# Fitting an antibody to a charged, helical surface

How can an antibody grip a site where hydrophobic side chains lie among charges of both signs? It must cover the oily patches while finding partners for polar groups that lose contact with water. Here the site belongs to a nucleoside-diphosphate-sugar epimerases-like protein from Bacillota.

Target sequence: MLLIIGITGHSGRYFLQELIKNKYEENIRCIVRETSDTSMLDSSGLKIEKVVGDIREKKFIDRCMKGVDIVVHIVNIRYTLQIIKTSH

Starting antibody Fv: VH: QVQLQETGGGLVQPGASMKLSCKASGFTYDNSPMYWVRQRPGQGLEWVAWIIFADGKLDYNDKVKGRATITRDTSSNTAYLQMSSLTSEDTAVYYCARGARFREYWGQGTTVTVSS VL: DIVLTQTPLTLPVSPGQRATISCRASQSLSDDGPSILQWYQQKPGQPPKLLVYWVSILASGVPARFSGSGSGTDFTLTIHPVEPEDFATYFCQQLENGRITFGGGTKLEIK

Predicted starting complex, target first:
Amino acid sequence: MLLIIGITGHSGRYFLQELIKNKYEENIRCIVRETSDTSMLDSSGLKIEKVVGDIREKKFIDRCMKGVDIVVHIVNIRYTLQIIKTSH
Amino acid sequence: QVQLQETGGGLVQPGASMKLSCKASGFTYDNSPMYWVRQRPGQGLEWVAWIIFADGKLDYNDKVKGRATITRDTSSNTAYLQMSSLTSEDTAVYYCARGARFREYWGQGTTVTVSS
Amino acid sequence: DIVLTQTPLTLPVSPGQRATISCRASQSLSDDGPSILQWYQQKPGQPPKLLVYWVSILASGVPARFSGSGSGTDFTLTIHPVEPEDFATYFCQQLENGRITFGGGTKLEIK
């Protein structure tokens, strides 16, 4: 499973577009804010699970990491990819 | 094979209510929106409402807000559109649509006629 | 809500020619990210069919003679070469902020 942090932010549209172009087939978990517009996620055709919460809360992040093989943390214009393989 | 089927259209009196159903079969993905689009005779397409099956998030076109209710039943893979206070402006073919894996599926539509 | 204005209303073309259909948005569909705009085909008595999404990505099963382009407020659908089965009405559609609007349509007619 792919976990994405920051998908609804400024640079997230570019990353989402690339996933769509490549017809990415694996399950995706996206962390979103409750107030975020998620229309682009909902209409993407990707296997997306949306999860609402605060990434600064350890309990929340620990729950989000269950079953996750790869983490992508999207920040501003400069993408910072954090790849974490988890043991299951 | 993915299919959508609208039901519940027909002739209704002005001021009455209607309830349309959209049953989905062959779907395996629940996080795509199910949405209603209508088309008045000889006119273009107009979005009515959408709902996300997974979380129940929804929105309405302002033209129907206050008299429309979109709901879903996840156990039967069915979405519903209920509208009240119908007028002749609500006469249209009502389509339901849903995306799945880089395709978009549409039903054949159900016709609602609000007679004078 | 964002208004989509399509031109022309009617486009007469002959099979084998190029057809170009324009869609103009009343405001930009993104600041500096990719625009999100769809194109649909509709034939009489049939539901709409998705052709293009995210400006330029073809939906599954759509022939390569269809292509989309554009950015900001100006978008185009190009059909080249036009085939007999392509005579239909075409709609653009946007979904910014979850607020879906369609263009008024362009009818592609045999010349």
């Amino acid at each position: 499973m792919l976990l994405i942090i920051g998908i609804t932010g400024h640079s997230g549209r570019y990353f989402l577009q690339e996933l769509i172009k490549n017809k990415y087939e694996e399950n995706i978990r996206c962390i979103v804010r409750e107030t975020s517009d998620t229309s682009m996620l909902d209409s993407s055709g990707l296997k997306i699970e949306k999860v609402v919460g605060d990434i600064r809360e350890k309990k929340f992040i620990d729950r989000c990491m269950k079953g996750v093989d790869i983490v992508v943390h999207i920040v501003n214009i400069r993408y910072t990819l954090q790849i974490i393989k988890t043991s299951h | 094979q993915v299919q959508l089927q609208e039901t519940g259209g027909g002739l209704v009196q002005p001021g009455a209510s209607m309830k349309l159903s959209c049953k989905a079969s062959g779907f395996t993905y629940d996080n795509s929106p199910m949405y209603w689009v209508r088309q008045r005779p000889g006119q273009g397409l107009e979005w009515v409402a959408w709902i996300i099956f997974a979380d129940g998030k929804l929105d309405y076109n302002d033209k129907v807000k206050g008299r429309a209710t979109i709901t879903r039943d996840t156990s039967s893979n069915t979405a519903y559109l209920q509208m009240s206070s119908l007028t002749s402006e609500d006469t249209a073919v009502y389509y339901c649509a849903r995306g799945a894996r880089f395709r978009e599926y549409w039903g054949q539509g159900t016709t609602v006629t609000v007679s004078s | 809500d964002i208004v989509l204005t399509q031109t022309p209303l009617t486009l007469p073309v002959s099979p084998g020619q190029r057809a170009t259909i324009s869609c103009r948005a009343s405001q930009s569909l993104s600041d500096d990210g990719p625009s999100i705009l769809q194109w649909y085909q509709q034939k009489p008595g049939q539901p709409p069919k998705l052709l293009v999404y995210w400006v330029s990505i073809l939906a599954s099963g759509v022939p390569a003679r269809f292509s989309g382009s554009g950015s900001g407020t100006d978008f185009t659908l190009t059909i080249h070469p036009v085939e007999p089965e392509d005579f239909a009405t075409y709609f653009c559609q946007q979904l910014e902020n979850g607020r879906i609007t369609f263009g008024g349509g362009t009818k592609l007619e045999i010349k």

All structures and binding effects here are inferred by computation, not observed. Numbering is sequential along each chain. Antibody residues are marked heavy or light; all others belong to the target. Each trial applies swaps to the working design, the best so far, and only improvements carry forward.

## Trial 1

Does light D32G/N97K push affinity up or down?

Result: Up, by prediction. In CDR-L1, side-chain contact with H10 gives way to backbone hydrogen bonds from light G32 and G33, perhaps because glycine frees the loop to turn. Light K97 preserves a backbone bond to D37. Both swaps are kept, though neither can be credited alone.

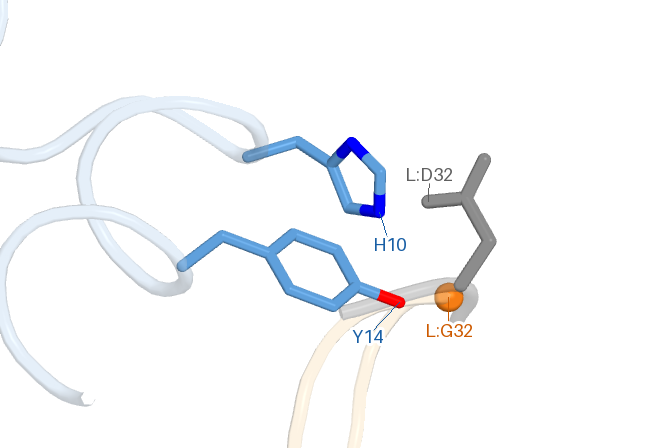
Light D32G near target H10 and Y14, with the old side chain gray, the new residue orange and the target's residues blue. In every panel, a dashed line is a polar contact in that particular model; the text follows the consensus of the predictions, so the two can differ.

## Trial 2

Does heavy R103D make the association less stable?

Result: No, computed stability is about the same. Neither side chain holds steady contact with the target, which may explain why CDR-H3 tolerates this charge reversal. The working design stands.

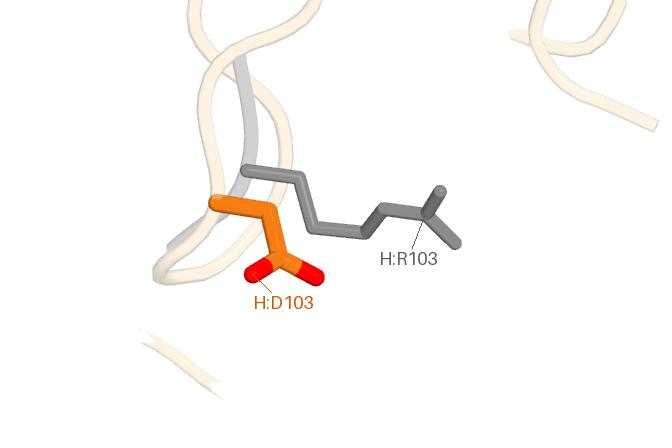
Heavy R103D, with no target residue near enough to draw.

## Trial 3

After light S30F/S35T, does the antibody bind more or less avidly?

Result: Far less avidly, the prediction suggests. Both serines only graze R13, and the variant has no reliable bound arrangement. Larger side chains may crowd CDR-L1, but there are no new contacts to confirm this.

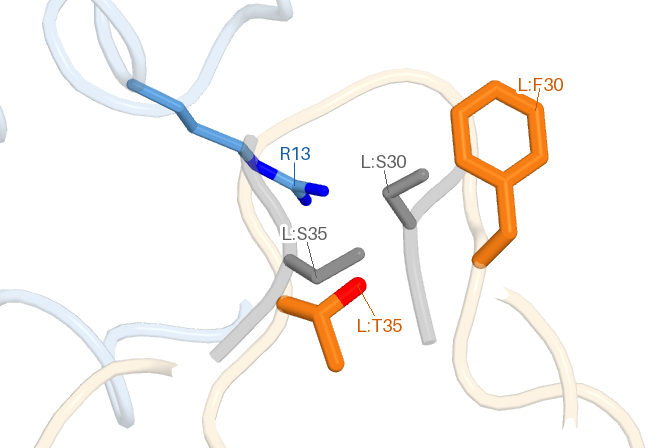
Light S30F/S35T beside target R13.

## Trial 4

A colleague thinks light Y53H/K97R binds more poorly than the working design. Is that so?

Result: No, predicted binding is comparable. Histidine at framework position light 53 loses most of tyrosine's packing against I20, while light R97 adds packing against D37. These effects may offset each other. Neither swap is kept.

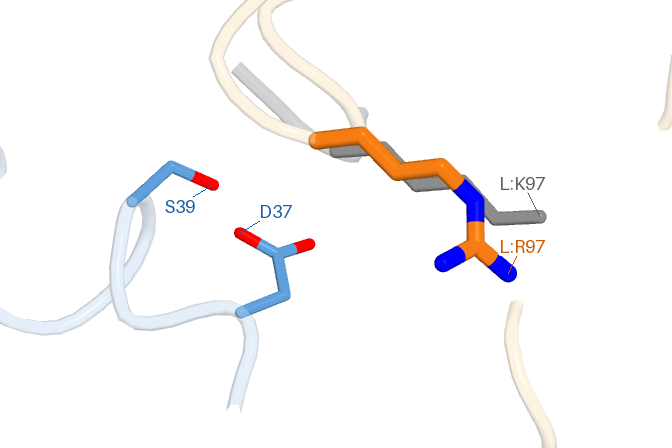
Light K97R with target D37 and S39.

## Trial 5

Which way would you expect light P34R/I36L to move affinity?

Result: Sharply down, as modelled. In the working design, light P34 nestles against R13, Y14 and Q17, and light I36 meets R13 and M40. The variant cannot be placed with confidence, suggesting that this stretch of CDR-L1 needs a close fit.

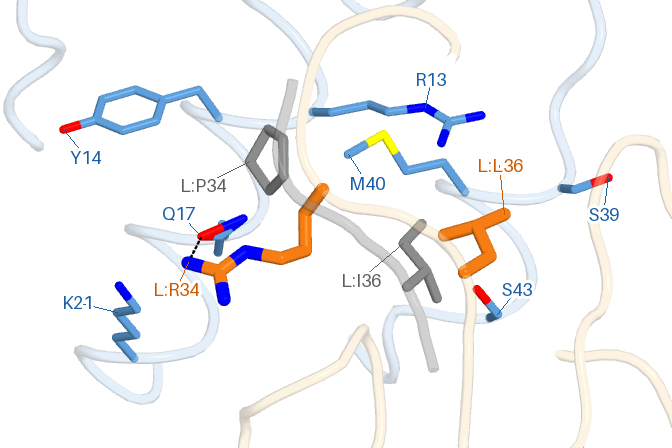
Light P34R/I36L amid target R13, Y14, Q17, K21, S39, M40 and S43.

## Trial 6

Does light D31E destabilize the complex?

Result: No, predicted stability hardly changes. Either acid merely brushes H10. The neighboring backbone trades its bonds to H10 for a bond to R13, apparently an even exchange. The swap is set aside.

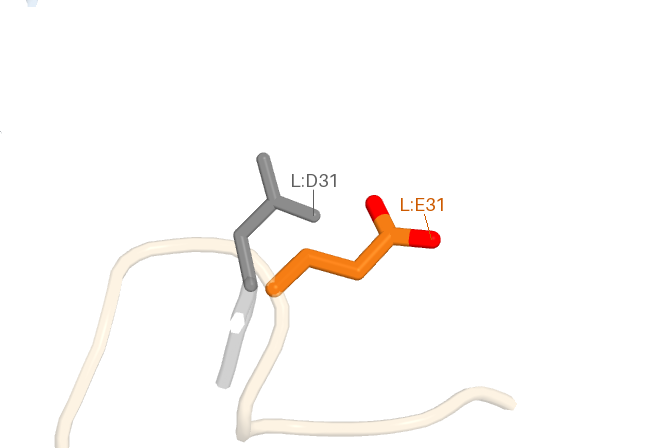
Light D31E, with no target residue within drawing range.

## Trial 7

With light P34N alone, is binding more or less avid?

Result: Much less avid, by computation. No dependable bound structure emerges, so replacing this proline is enough to do harm. Its ring probably both shapes CDR-L1 and fits the helix at R13, Y14 and Q17, jobs that flexible, polar asparagine or arginine would do poorly.

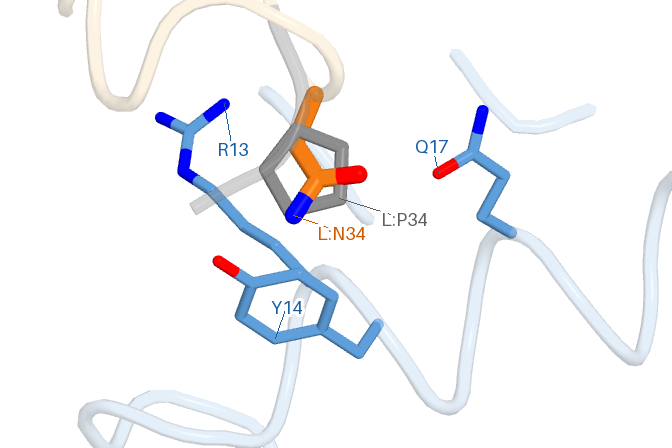
Light P34N facing target R13, Y14 and Q17.

## Trial 8

Is a colleague correct to suspect that heavy G99K/R101K weakens binding?

Result: No, it is predicted to bind more strongly. In CDR-H3, heavy K99 reaches S43, where glycine has no lasting contact. Heavy K101 gives up arginine's bonds to the Y24 and G45 backbones and sits near the like charge of K47. The new S43 contact may outweigh those costs, but the swaps are not tested separately. Both join the working design.

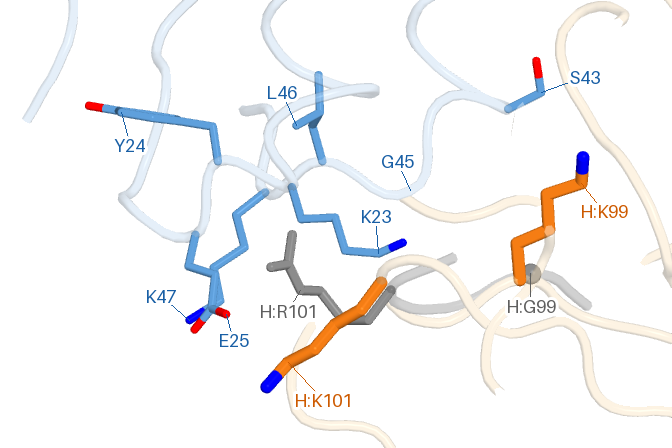
Heavy G99K/R101K with target K23, Y24, E25, S43, G45, L46 and K47.

## Trial 9

In your view, does heavy I52R with light L95H raise or lower affinity?

Result: It lowers predicted affinity. Heavy R52 in CDR-H2 gains a salt bridge to D42 and a hydrogen bond to T38, while light H95 rests against S39. However, the arginine also approaches positive K50, and the heavy D55 salt bridge to K50 disappears. The new charge pair may come at the expense of the old.

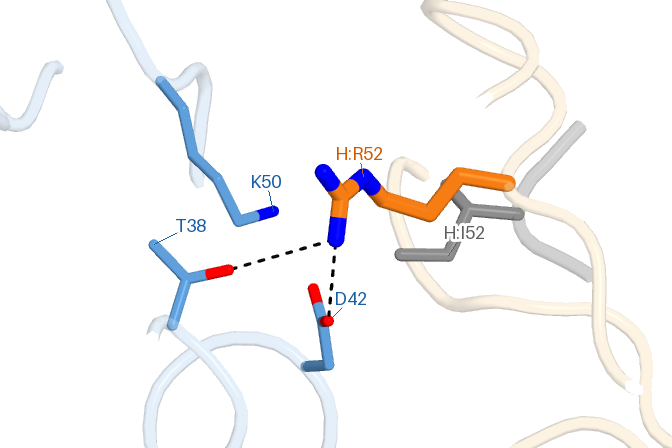
Heavy I52R among target T38, D42 and K50.

## Trial 10

Does light I36V make the association less stable?

Result: No, the modelled association becomes more stable. Valine lies against M40 where isoleucine leans on R13, and light L95 and E96 also close on M40. Trimming the side chain plausibly lets CDR-L1 and CDR-L3 settle around the methionine. The swap is kept.

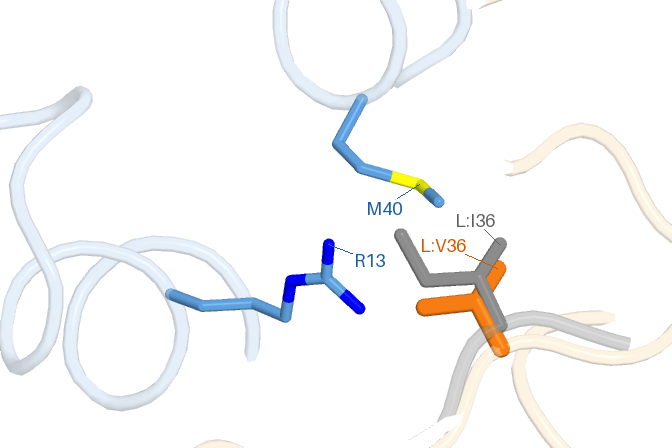
Light I36V with target R13 and M40.

## Trial 11

After light G33E/E96Y, is the target held more or less avidly?

Result: Far less avidly, according to the prediction. The R13 salt bridge moves from light 96 to light 33, and tyrosine makes no steady contact. Light L95 and position 96 lose M40, and light P34 loses its backbone bond to R13. Relocating the charge apparently cannot replace this network.

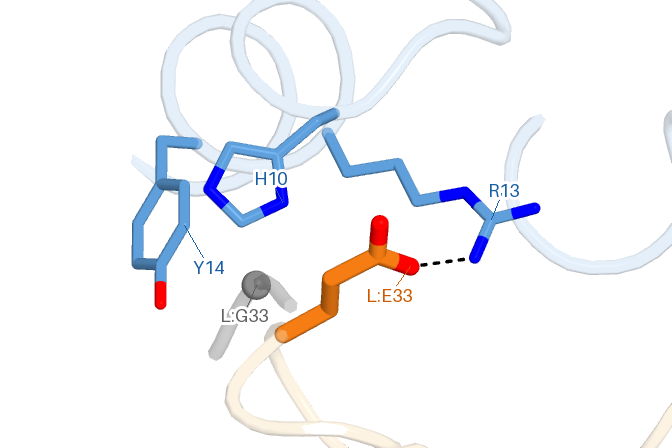
Light G33E near target H10, R13 and Y14.

## Trial 12

A colleague expects poorer binding from light Y53R/G98A. Do you agree?

Result: Yes, computed binding is much poorer. Light R53 exchanges packing against I20 for a bond to the S44 backbone, while light A98 retains its backbone bond to S39. Heavy K99 loses S43 and G45, and light L95 loses M40. Either swap could cause this wider disturbance.

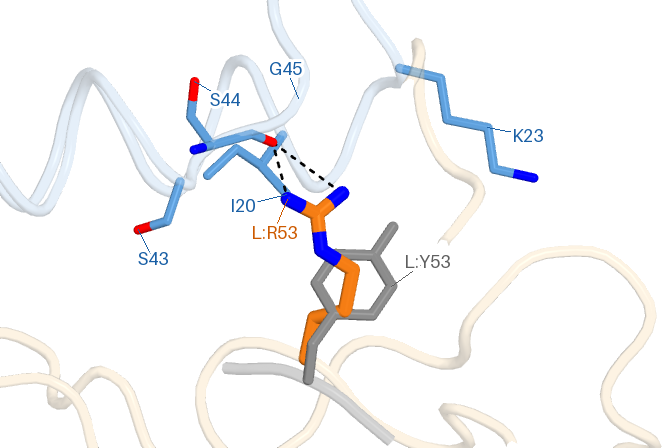
Light Y53R with target I20, K23, S43, S44 and G45.

## Trial 13

Would you say light W54T pushes affinity up or down?

Result: Down, in the prediction. This CDR-L2 tryptophan spreads across R13, L16, Q17 and I20, whereas threonine scarcely reaches I20. A broad ring likely covers successive helix turns in a way a short side chain cannot.

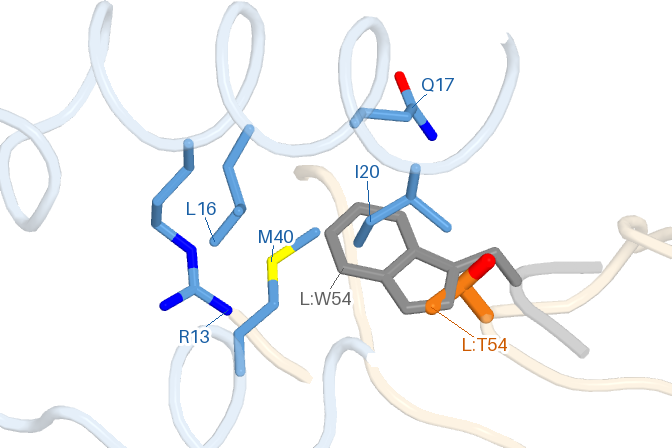
Light W54T opposite target R13, L16, Q17, I20 and M40.

## Trial 14

Does heavy F53L with light D31E leave the complex less stable?

Result: No, predicted stability rises. Heavy 53 in CDR-H2 has no steady target contact before or after, and light E31 still only skims H10. Light G32 gains a backbone bond to R13, but it also does so in trial 6 without net benefit, so the contacts leave the gain unexplained. Both swaps carry forward.

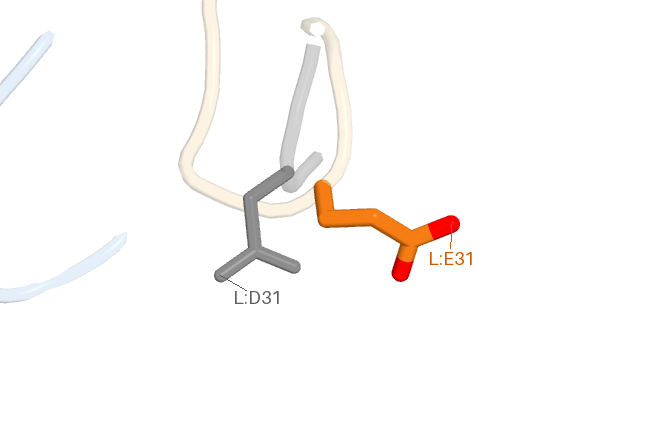
Light D31E, with no target residue close enough to show.

## Trial 15

Does light G33Y/G98A make binding more or less avid?

Result: Much less avid, as computed. No trustworthy placement is found. Light G33 lies at the edge of H10, R13 and Y14, and the light G98 backbone bonds to S39. Either position may need glycine's small size or flexibility.

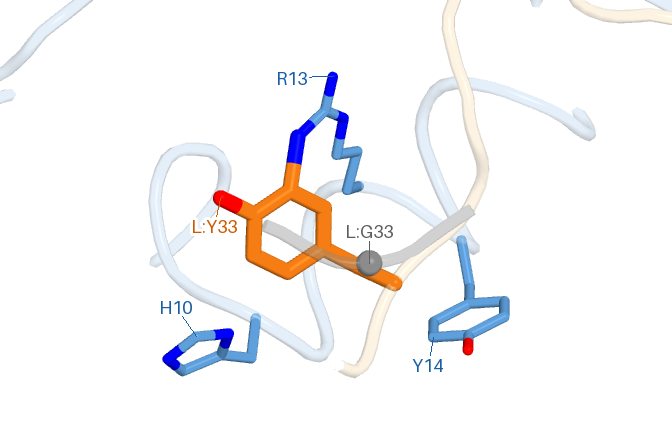
Light G33Y beside target H10, R13 and Y14.

## Trial 16

Is it true, as a colleague thinks, that heavy P33T/F102T binds more poorly than the working design?

Result: Yes, predicted binding is far poorer. Heavy F102 fits among I20, K23, G45 and L46, while its replacement only grazes G45. Heavy T33 in CDR-H1 hydrogen-bonds to D42, but the heavy D55 salt bridge to K50 is lost. Removing the aromatic ring is a plausible cause, though not an isolated one.

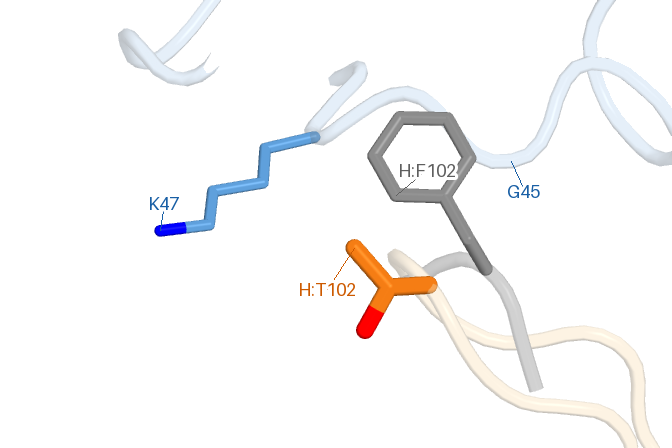
Heavy F102T near target G45 and K47, with the old antibody overlaid on the new pose.

## What this target wants

The best design comes from trial 14 and is predicted to bind far better than the start. It carries heavy F53L/G99K/R101K and light D31E/D32G/I36V/N97K.

Final sequences: VH: QVQLQETGGGLVQPGASMKLSCKASGFTYDNSPMYWVRQRPGQGLEWVAWIILADGKLDYNDKVKGRATITRDTSSNTAYLQMSSLTSEDTAVYYCARKAKFREYWGQGTTVTVSS VL: DIVLTQTPLTLPVSPGQRATISCRASQSLSEGGPSVLQWYQQKPGQPPKLLVYWVSILASGVPARFSGSGSGTDFTLTIHPVEPEDFATYFCQQLEKGRITFGGGTKLEIK

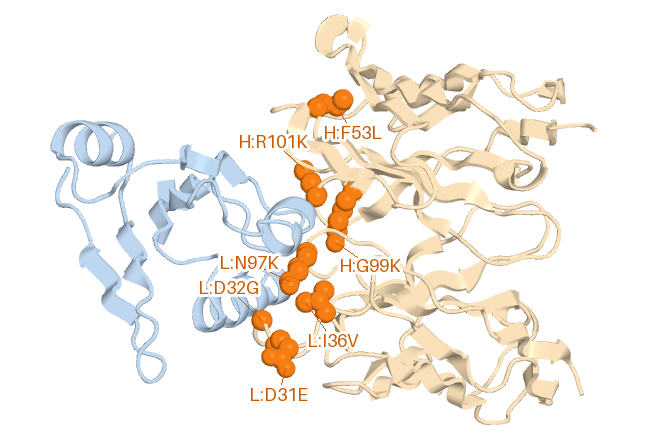
The final complex, with the target pale blue, the antibody pale orange and side chains that differ from the start as orange spheres.

The predictions favor rings against the helix spanning R13 to I20: proline at light 34, tryptophan at light 54 and, on paired evidence, phenylalanine at heavy 102. Around M40 they favor compact valine at light 36, with light L95 and E96 alongside.

Among polar contacts, they favor retaining the acids that pair light E96 with R13 and heavy D55 with K50, along with a lysine at heavy 99 that reaches the S43 backbone. Heavy P33 and I52 provide uncharged packing against D42.

They argue against replacing light P34 or shrinking light W54. Less certainly, because the swaps come in pairs, they disfavor bulk at light 30 and 33, alanine at light 98, and arginine at heavy 52 or light 53. A new hydrogen bond or salt bridge is best judged against the packing and charge pairs it displaces.